The target is a WXG100 family protein from Lachnospiraceae, one of a group of small helical proteins exported by type VII secretion.

Target sequence: MISRFDNIGGNMSLNIDVDITQANEELEGLREAKRSLEKIIDDYVNVGNKMKENWSGENAYKFFNVKYKRYLDRLRGANDELKKLIKDIERTIDYIIEIERQNVGIVENQRR

Starting minibinder, 81 residues: SEQEENEKEFDELAEEANELLDKIFPDGDPLKKLLKELVEFPADMAEAVKGKPASFKIALDFARSLVATLRQILAEKEARQ

In silico complex, binder last:
Amino acid sequence: MISRFDNIGGNMSLNIDVDITQANEELEGLREAKRSLEKIIDDYVNVGNKMKENWSGENAYKFFNVKYKRYLDRLRGANDELKKLIKDIERTIDYIIEIERQNVGIVENQRR
Amino acid sequence: SEQEENEKEFDELAEEANELLDKIFPDGDPLKKLLKELVEFPADMAEAVKGKPASFKIALDFARSLVATLRQILAEKEARQ
Repeated sequence: MISRFDNIGGNMSLNIDVDITQANEELEGLREAKRSLEKIIDDYVNVGNKMKENWSGENAYKFFNVKYKRYLDRLRGANDELKKLIKDIERTIDYIIEIERQNVGIVENQRR
Repeated sequence: SEQEENEKEFDELAEEANELLDKIFPDGDPLKKLLKELVEFPADMAEAVKGKPASFKIALDFARSLVATLRQILAEKEARQ
């Protein structure tokens, strides 16, 4: 009787811990990708600034207002999407942890 | 000439950046496609300034910075695995 409840409770807790561990590993991977993208964006902006200082004329104007701006906007957009995804995963992990905390409290009260 | 050596180095750096992106990002990652388009940006820049050696060095410096950044990203990824 008690061993059955302990096995069920233990199996649920173990499965939740495994899911959280995998989710944290994926979150770490996304954070790495975001840091990498931020460094690339910084390099891209710095090069663009150097080019603007050393290249002028109609062709330069068109380049910076079309291709350069388009790539920069796309890079920043991807960074914003990563930020939103990371935030959503963090909220999901917090929700799972809170549900597990409530379930553990119920089991402990029953055993008393 | 210095310009010919710089153009050769640029081509080699652009190829390396592409290979590094393949190692860093798995197939099907939408970020990989985006960042491979970024590698095309230095080539567009280099073509636009091909007859201007001082301006070409700016495109070369970007390619050097991009590859250095990608090498560091790959090294960090491999250290965490």

The site lies along two helical stretches of the target, E25 to N54 and F63 to A78, with W55 in a loop between them. It mixes nonpolar and aromatic residues, such as I40, Y44, V47, M51 and Y71, with charged ones, such as E32, D43, K67 and R74. The starting binder, our first lead, meets it with helices 2, 3 and 4. Every structure and binding outcome here is predicted from a modeled interface, not measured.

## Mutant 1: position 80

The mutation is R to W at position 80, in binder helix 4, where the arginine forms a salt bridge with target E32 and lies near the like-charged target R35. Against the current lead, the prediction is weaker binding. The mutant cannot be placed reliably on the target. A likely cause is that tryptophan adds bulk while giving up the charge that pairs with E32.

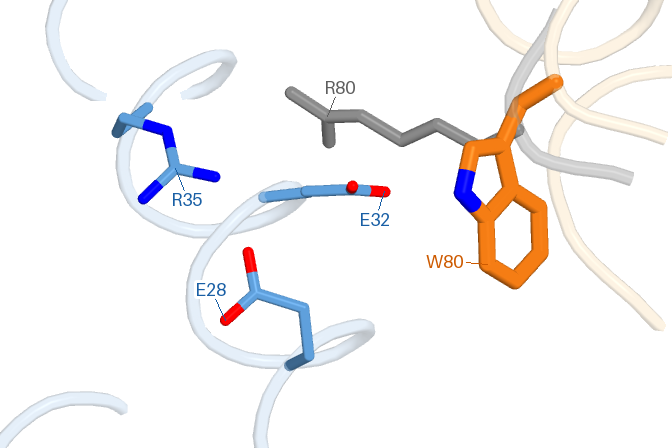
R to W at position 80 near target E28, E32 and R35, with the old side chain gray, the new one orange and target residues blue. Only one of the repeated predictions is pictured each time, with dashes for its possible hydrogen bonds; the text follows the consensus of the predictions, so the two can differ.

## Mutant 2: position 65

Binder S65, in helix 4, only grazes target D43. Applied to the current lead, S to K at position 65 is predicted to favor binding, and it is carried forward. The lysine lies against D43, while target Y71 gains contact with binder L34 and E37 and loses it with binder F41. The longer reach probably helps. A positive charge also suits an aspartate neighbor, although no salt bridge appears.

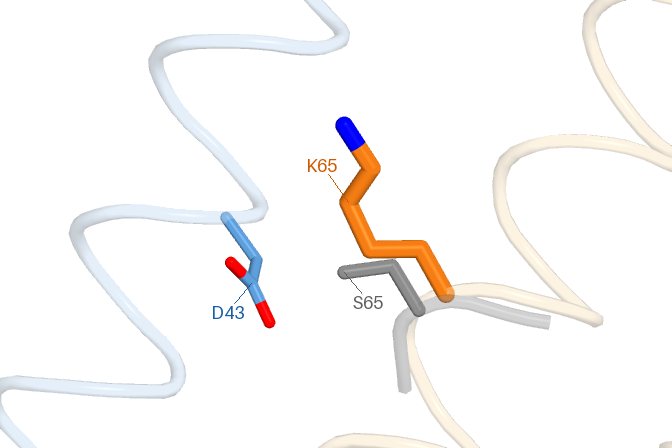
S to K at position 65, with target D43.

## Mutant 3: positions 34 and 37

Helix 2 receives L to M at position 34 and E to Y at position 37. The leucine touches target Y71, R74 and L75, with a backbone hydrogen bond to Y71, while the glutamate touches Y71 and forms a salt bridge with R74. By the model's reckoning, this mutant is a weaker binder than the current lead.

The methionine shifts to target A78 and E81, and the new tyrosine rests on R74 without a charge to offer it. Binder L31 and L35 also lose their former partners. The missing salt bridge or the rearranged packing could be responsible, and neither mutation can be blamed alone.

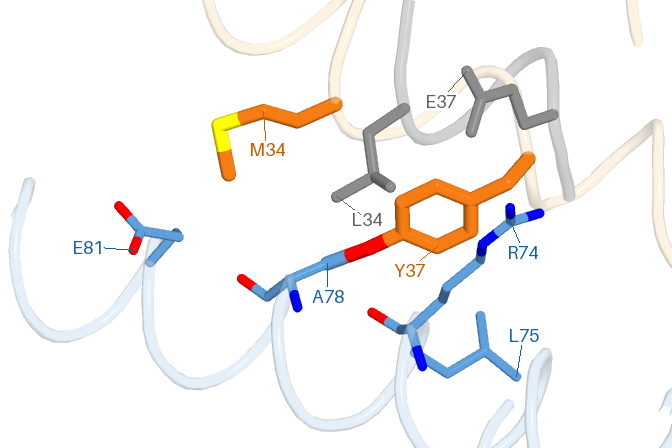
L to M at position 34 and E to Y at position 37, with target R74, L75, A78 and E81 and the old binder laid onto the new pose.

## Mutant 4: position 31

The mutation L to I at position 31 alters a helix 2 residue that rests against target L37. The mutant is predicted to engage the target less strongly than the current lead does. The isoleucine meets target L82 instead, and binder L34 and E37 lose contact with target Y71. Isoleucine branches closer to the backbone than leucine, which may unsettle packing farther along the helix.

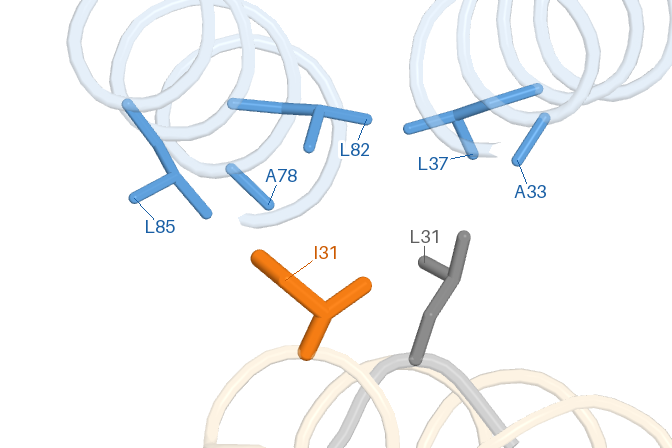
L to I at position 31, with target A33, L37, A78, L82 and L85.

## Mutant 5: position 70

Here the mutation is L to P at position 70, in helix 4, where the leucine makes only marginal contact with target I40. Set against the current lead, the mutant is a weaker predicted binder. No dependable bound arrangement emerges. Proline lacks the amide hydrogen needed for helical hydrogen bonding, so the damage is probably to the helix itself.

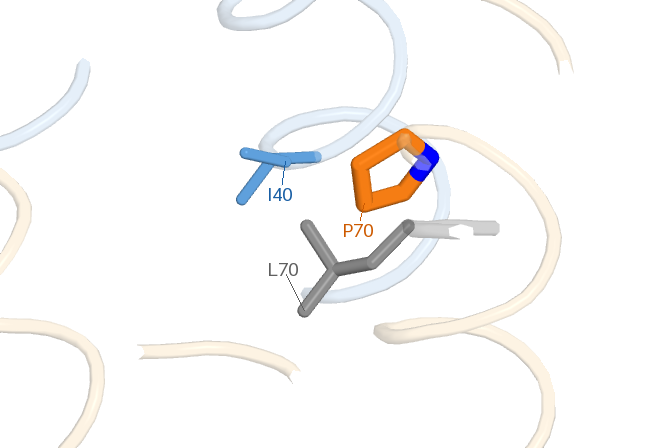
L to P at position 70, with target I40.

## Mutant 6: position 65

The mutation K to H at position 65 replaces the helix 4 lysine that lies against target D43. Compared with the current lead, computed binding is weaker. The placement of the binder becomes too uncertain to assign contacts. Histidine is shorter, less flexible and mostly uncharged, so it may be unable to meet D43 as lysine does.

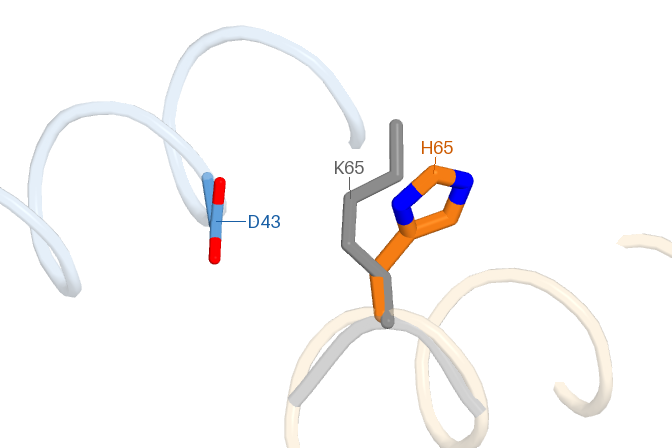
K to H at position 65, with target D43 and the mutant laid onto the earlier design's pose.

## Mutant 7: position 55

Binder S55, in helix 4, has no lasting contact with the target. Introduced into the current lead, S to V at position 55 favors binding in the model, and the mutant becomes the lead. The valine nestles against target M51, N54 and W55. Binder K52 also reaches target W55, and binder T69 reaches target I40, although some contacts from helices 2 and 3 are lost. The gain plausibly comes from covering the methionine and tryptophan with a compact nonpolar group.

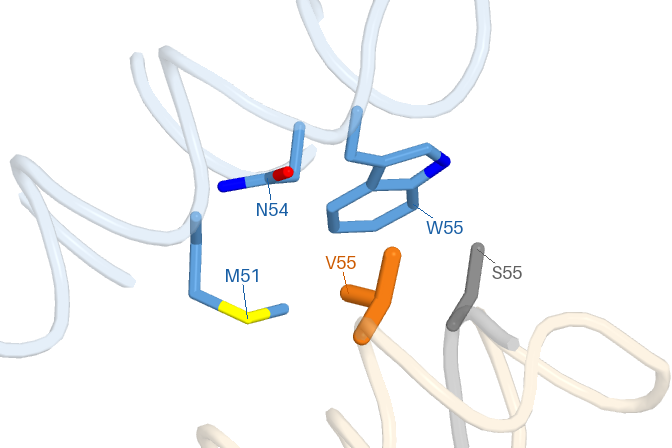
S to V at position 55, with target M51, N54 and W55.

## Mutant 8: position 59

One helical turn along, A to W at position 59 replaces an alanine with no consistent partner on the target. The model rates this mutant a stronger binder than the current lead, and the mutation is kept. The tryptophan spans target Y44, V47 and M51. Its broad ring likely buries a hydrophobic surface that a methyl group cannot reach.

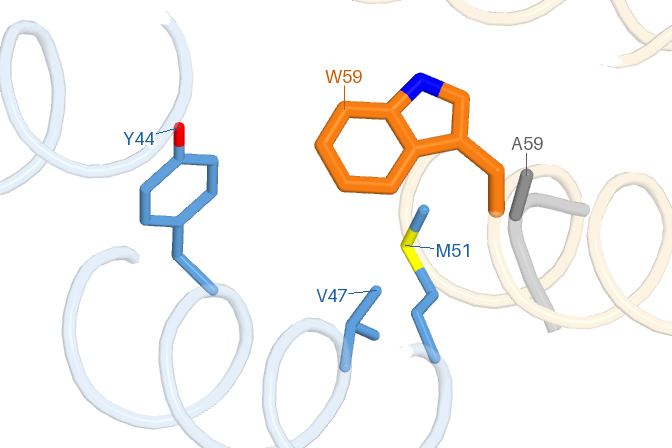
A to W at position 59, with target Y44, V47 and M51.

## Mutant 9: positions 41 and 73

This mutant combines F to H at position 41 with I to M at position 73. The phenylalanine, in a binder loop, touches target F63, K67 and Y71, and the isoleucine, in helix 4, touches target S36. The mutant is expected to engage the target more strongly than the current lead does, so both mutations are carried forward.

The histidine makes no stable target contact, while the methionine reaches target A33 as well as S36. Binder L35 gains target I40, binder M45 trades target M51 for K67, and binder W59 loses target V47. These contacts do not readily explain the gain, and neither mutation is tested alone.

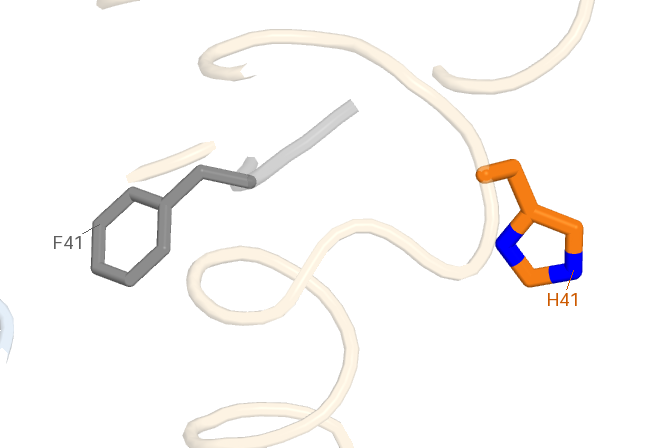
F to H at position 41, with the old binder laid onto the new pose and no target residue close enough to draw.

## Mutant 10: position 76

The mutation E to K at position 76 reverses the charge of a helix 4 residue that sits against the similarly negative target E32. Set beside the current lead, the mutant is predicted to be an equivalent binder, and the lead is unchanged. The lysine scarcely reaches E32. Any relief from repulsion may be offset by the lost packing.

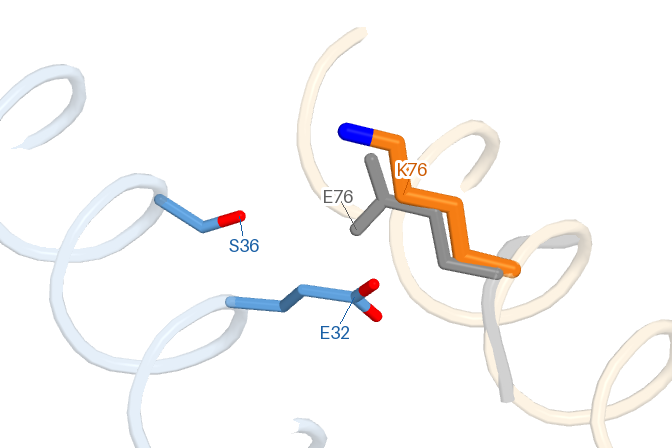
E to K at position 76, with target E32 and S36.

## Mutant 11: position 35

In helix 2, L to F at position 35 enlarges a side chain that contacts target I40. Against the current lead, the prediction is equivalent binding, so leucine stays. The phenylalanine meets target A33, binder L31 moves from target L37 to L30, and binder L34 leaves target Y71 and R74 for A78. The helix seems to exchange one packing arrangement for another of similar worth.

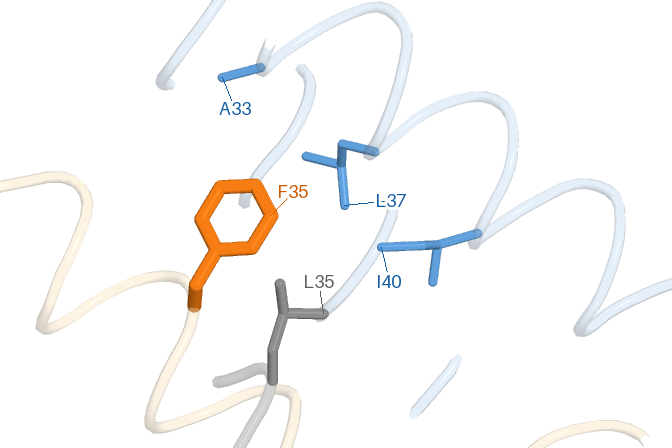
L to F at position 35, with target A33, L37 and I40 and the old binder laid onto the new pose.

## Mutant 12: positions 52 and 73

The mutations are K to A at position 52, a loop residue touching target W55, and M to R at position 73, which touches target A33 and S36. Applied to the current lead, the pair is computed to be neutral for binding and is not kept. The alanine loses touch with the target. The arginine contacts target E32 and A33, forming a salt bridge with E32 and a hydrogen bond to the backbone of target G29, while binder I58 and R80 lose target V47 and G29, respectively. Gains and losses may cancel, or both may be small.

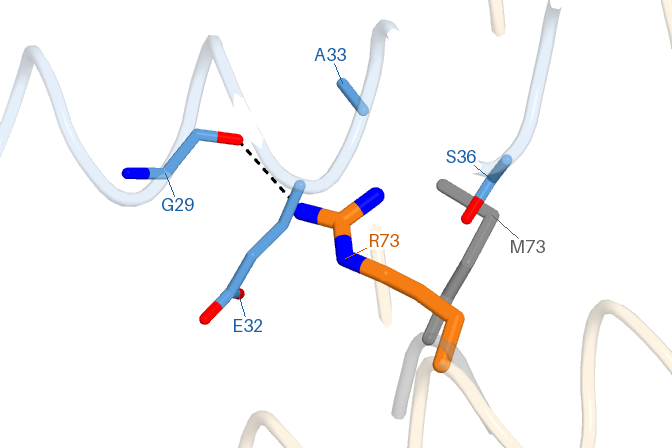
M to R at position 73, with target G29, E32, A33 and S36.

## Mutant 13: position 62

The mutation F to W at position 62 enlarges a helix 4 ring that sits among target I40, D43, Y44 and V47. By the model's estimate, the mutant is as good a binder as the current lead, which stands. Tryptophan keeps the packing with D43, Y44 and V47 and now meets I40 through a hydrogen bond to its backbone. Either ring apparently covers this patch adequately.

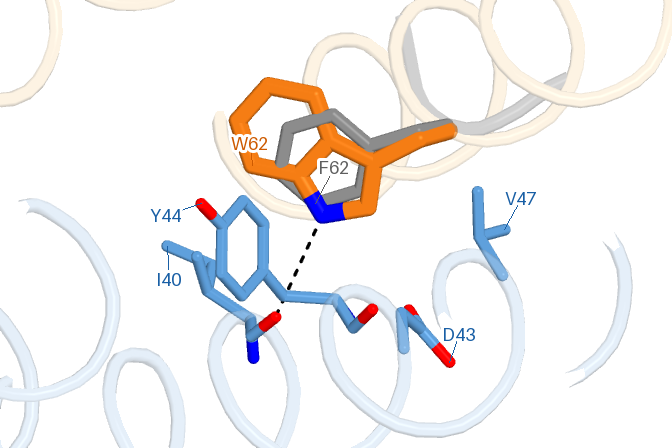
F to W at position 62, with target I40, D43, Y44 and V47.

## Mutant 14: position 65

Binder K65 lies against target D43 and near the like-charged target K50. With K to Y at position 65, the binder is predicted to engage the target about as strongly as the current lead does, and lysine is retained. The tyrosine touches target D43 and V47. Since the shorter serine and histidine fare worse than lysine, reach may matter more than charge, though those comparisons involve earlier leads.

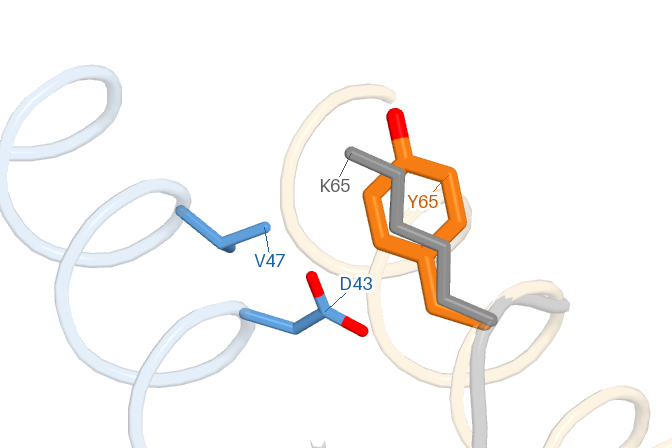
K to Y at position 65, with target D43 and V47.

## Mutant 15: position 48

In helix 3, A to V at position 48 changes a residue in contact with target F63. Relative to the current lead, the mutant is an equivalent binder in the model and is set aside. The valine touches target W55 instead, and binder M45 loses target K67. The added bulk seems merely to redistribute contact.

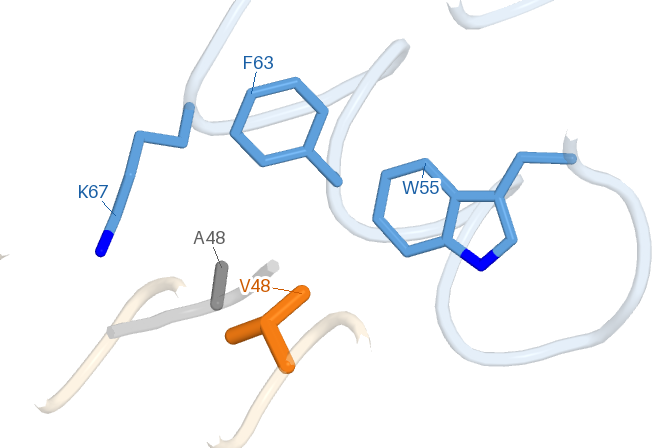
A to V at position 48, with target W55, F63 and K67.

## Mutant 16: position 73

The mutation M to S at position 73 shortens the helix 4 side chain lying on target A33 and S36. Versus the current lead, predicted binding is about the same, and methionine stays. The serine only brushes S36, binder R80 loses target G29, and binder M45 moves from target K67 back to M51. The methionine's contacts therefore seem to contribute little. This hints that position 41 matters in mutant 9, without proving it.

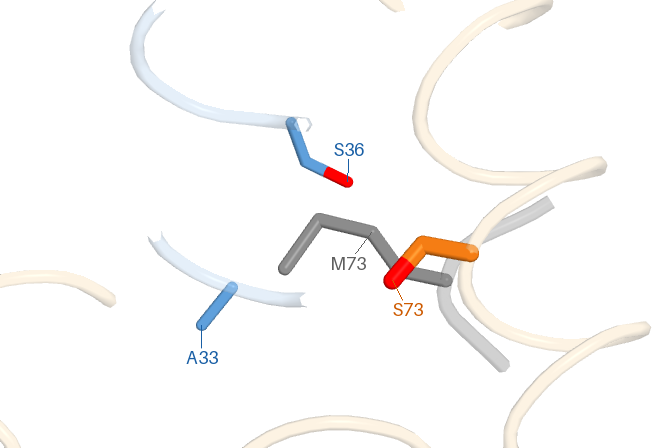
M to S at position 73, with target A33 and S36.

## Mutant 17: position 35

The mutation L to K at position 35 puts a charge where the helix 2 leucine meets target I40. Made in the current lead, it is predicted to be neutral for binding and is not adopted. The lysine finds no regular partner, and binder L31 and L34 lose some packing. However, binder L38 takes up target I40, and binder K33 forms a salt bridge with target E81. As with phenylalanine here, neighboring residues appear to compensate.

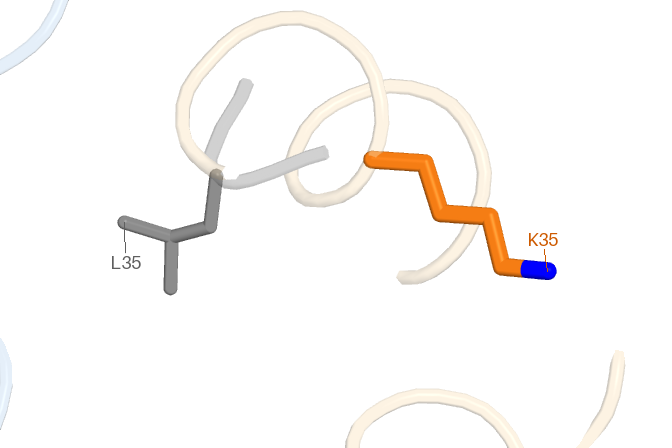
L to K at position 35, with the old binder laid onto the new pose and no target residue close enough to draw.

## The final design

The best design of the series is mutant 9, which is predicted to bind far more strongly than the start. It carries F to H at position 41, S to V at position 55, A to W at position 59, S to K at position 65 and I to M at position 73.

Final sequence: SEQEENEKEFDELAEEANELLDKIFPDGDPLKKLLKELVEHPADMAEAVKGKPAVFKIWLDFARKLVATLRQMLAEKEARQ

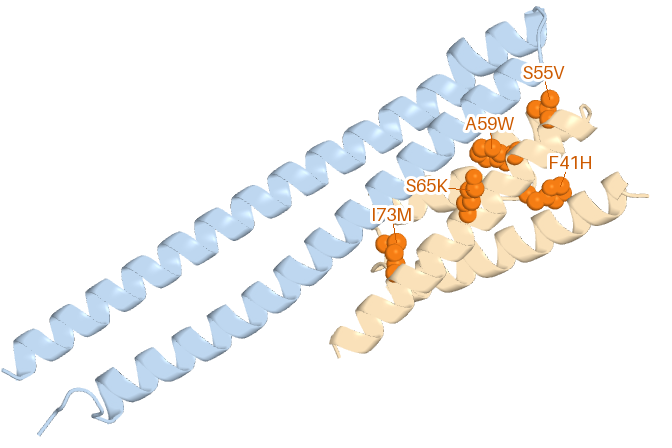
The whole final complex, with the target pale blue, the binder pale orange and the side chains that differ from the start as orange spheres.

Against this target, the predictions favor a binder whose helix 4 covers the largely nonpolar surface from target I40 to W55. That means a compact hydrophobic residue at binder position 55, a large aromatic at 59, and phenylalanine or tryptophan at 62. They also favor a long side chain at binder position 65 to reach target D43, and arginine over tryptophan at 80, opposite target E32. In helix 2, they favor keeping leucine at 31 and the pair L34 and E37, which faces target Y71 and R74.

Binder positions 35, 48, 73 and 76 tolerate the alternatives tried, and the phenylalanine at 41 is dispensable, at least alongside methionine at 73. Extra hydrogen bonds or salt bridges do not necessarily improve predicted binding. The changes to avoid, on these predictions, are proline within helix 4, short side chains at 65, isoleucine at 31, and aromatic replacements that sacrifice the salt bridges to target E32 and possibly R74.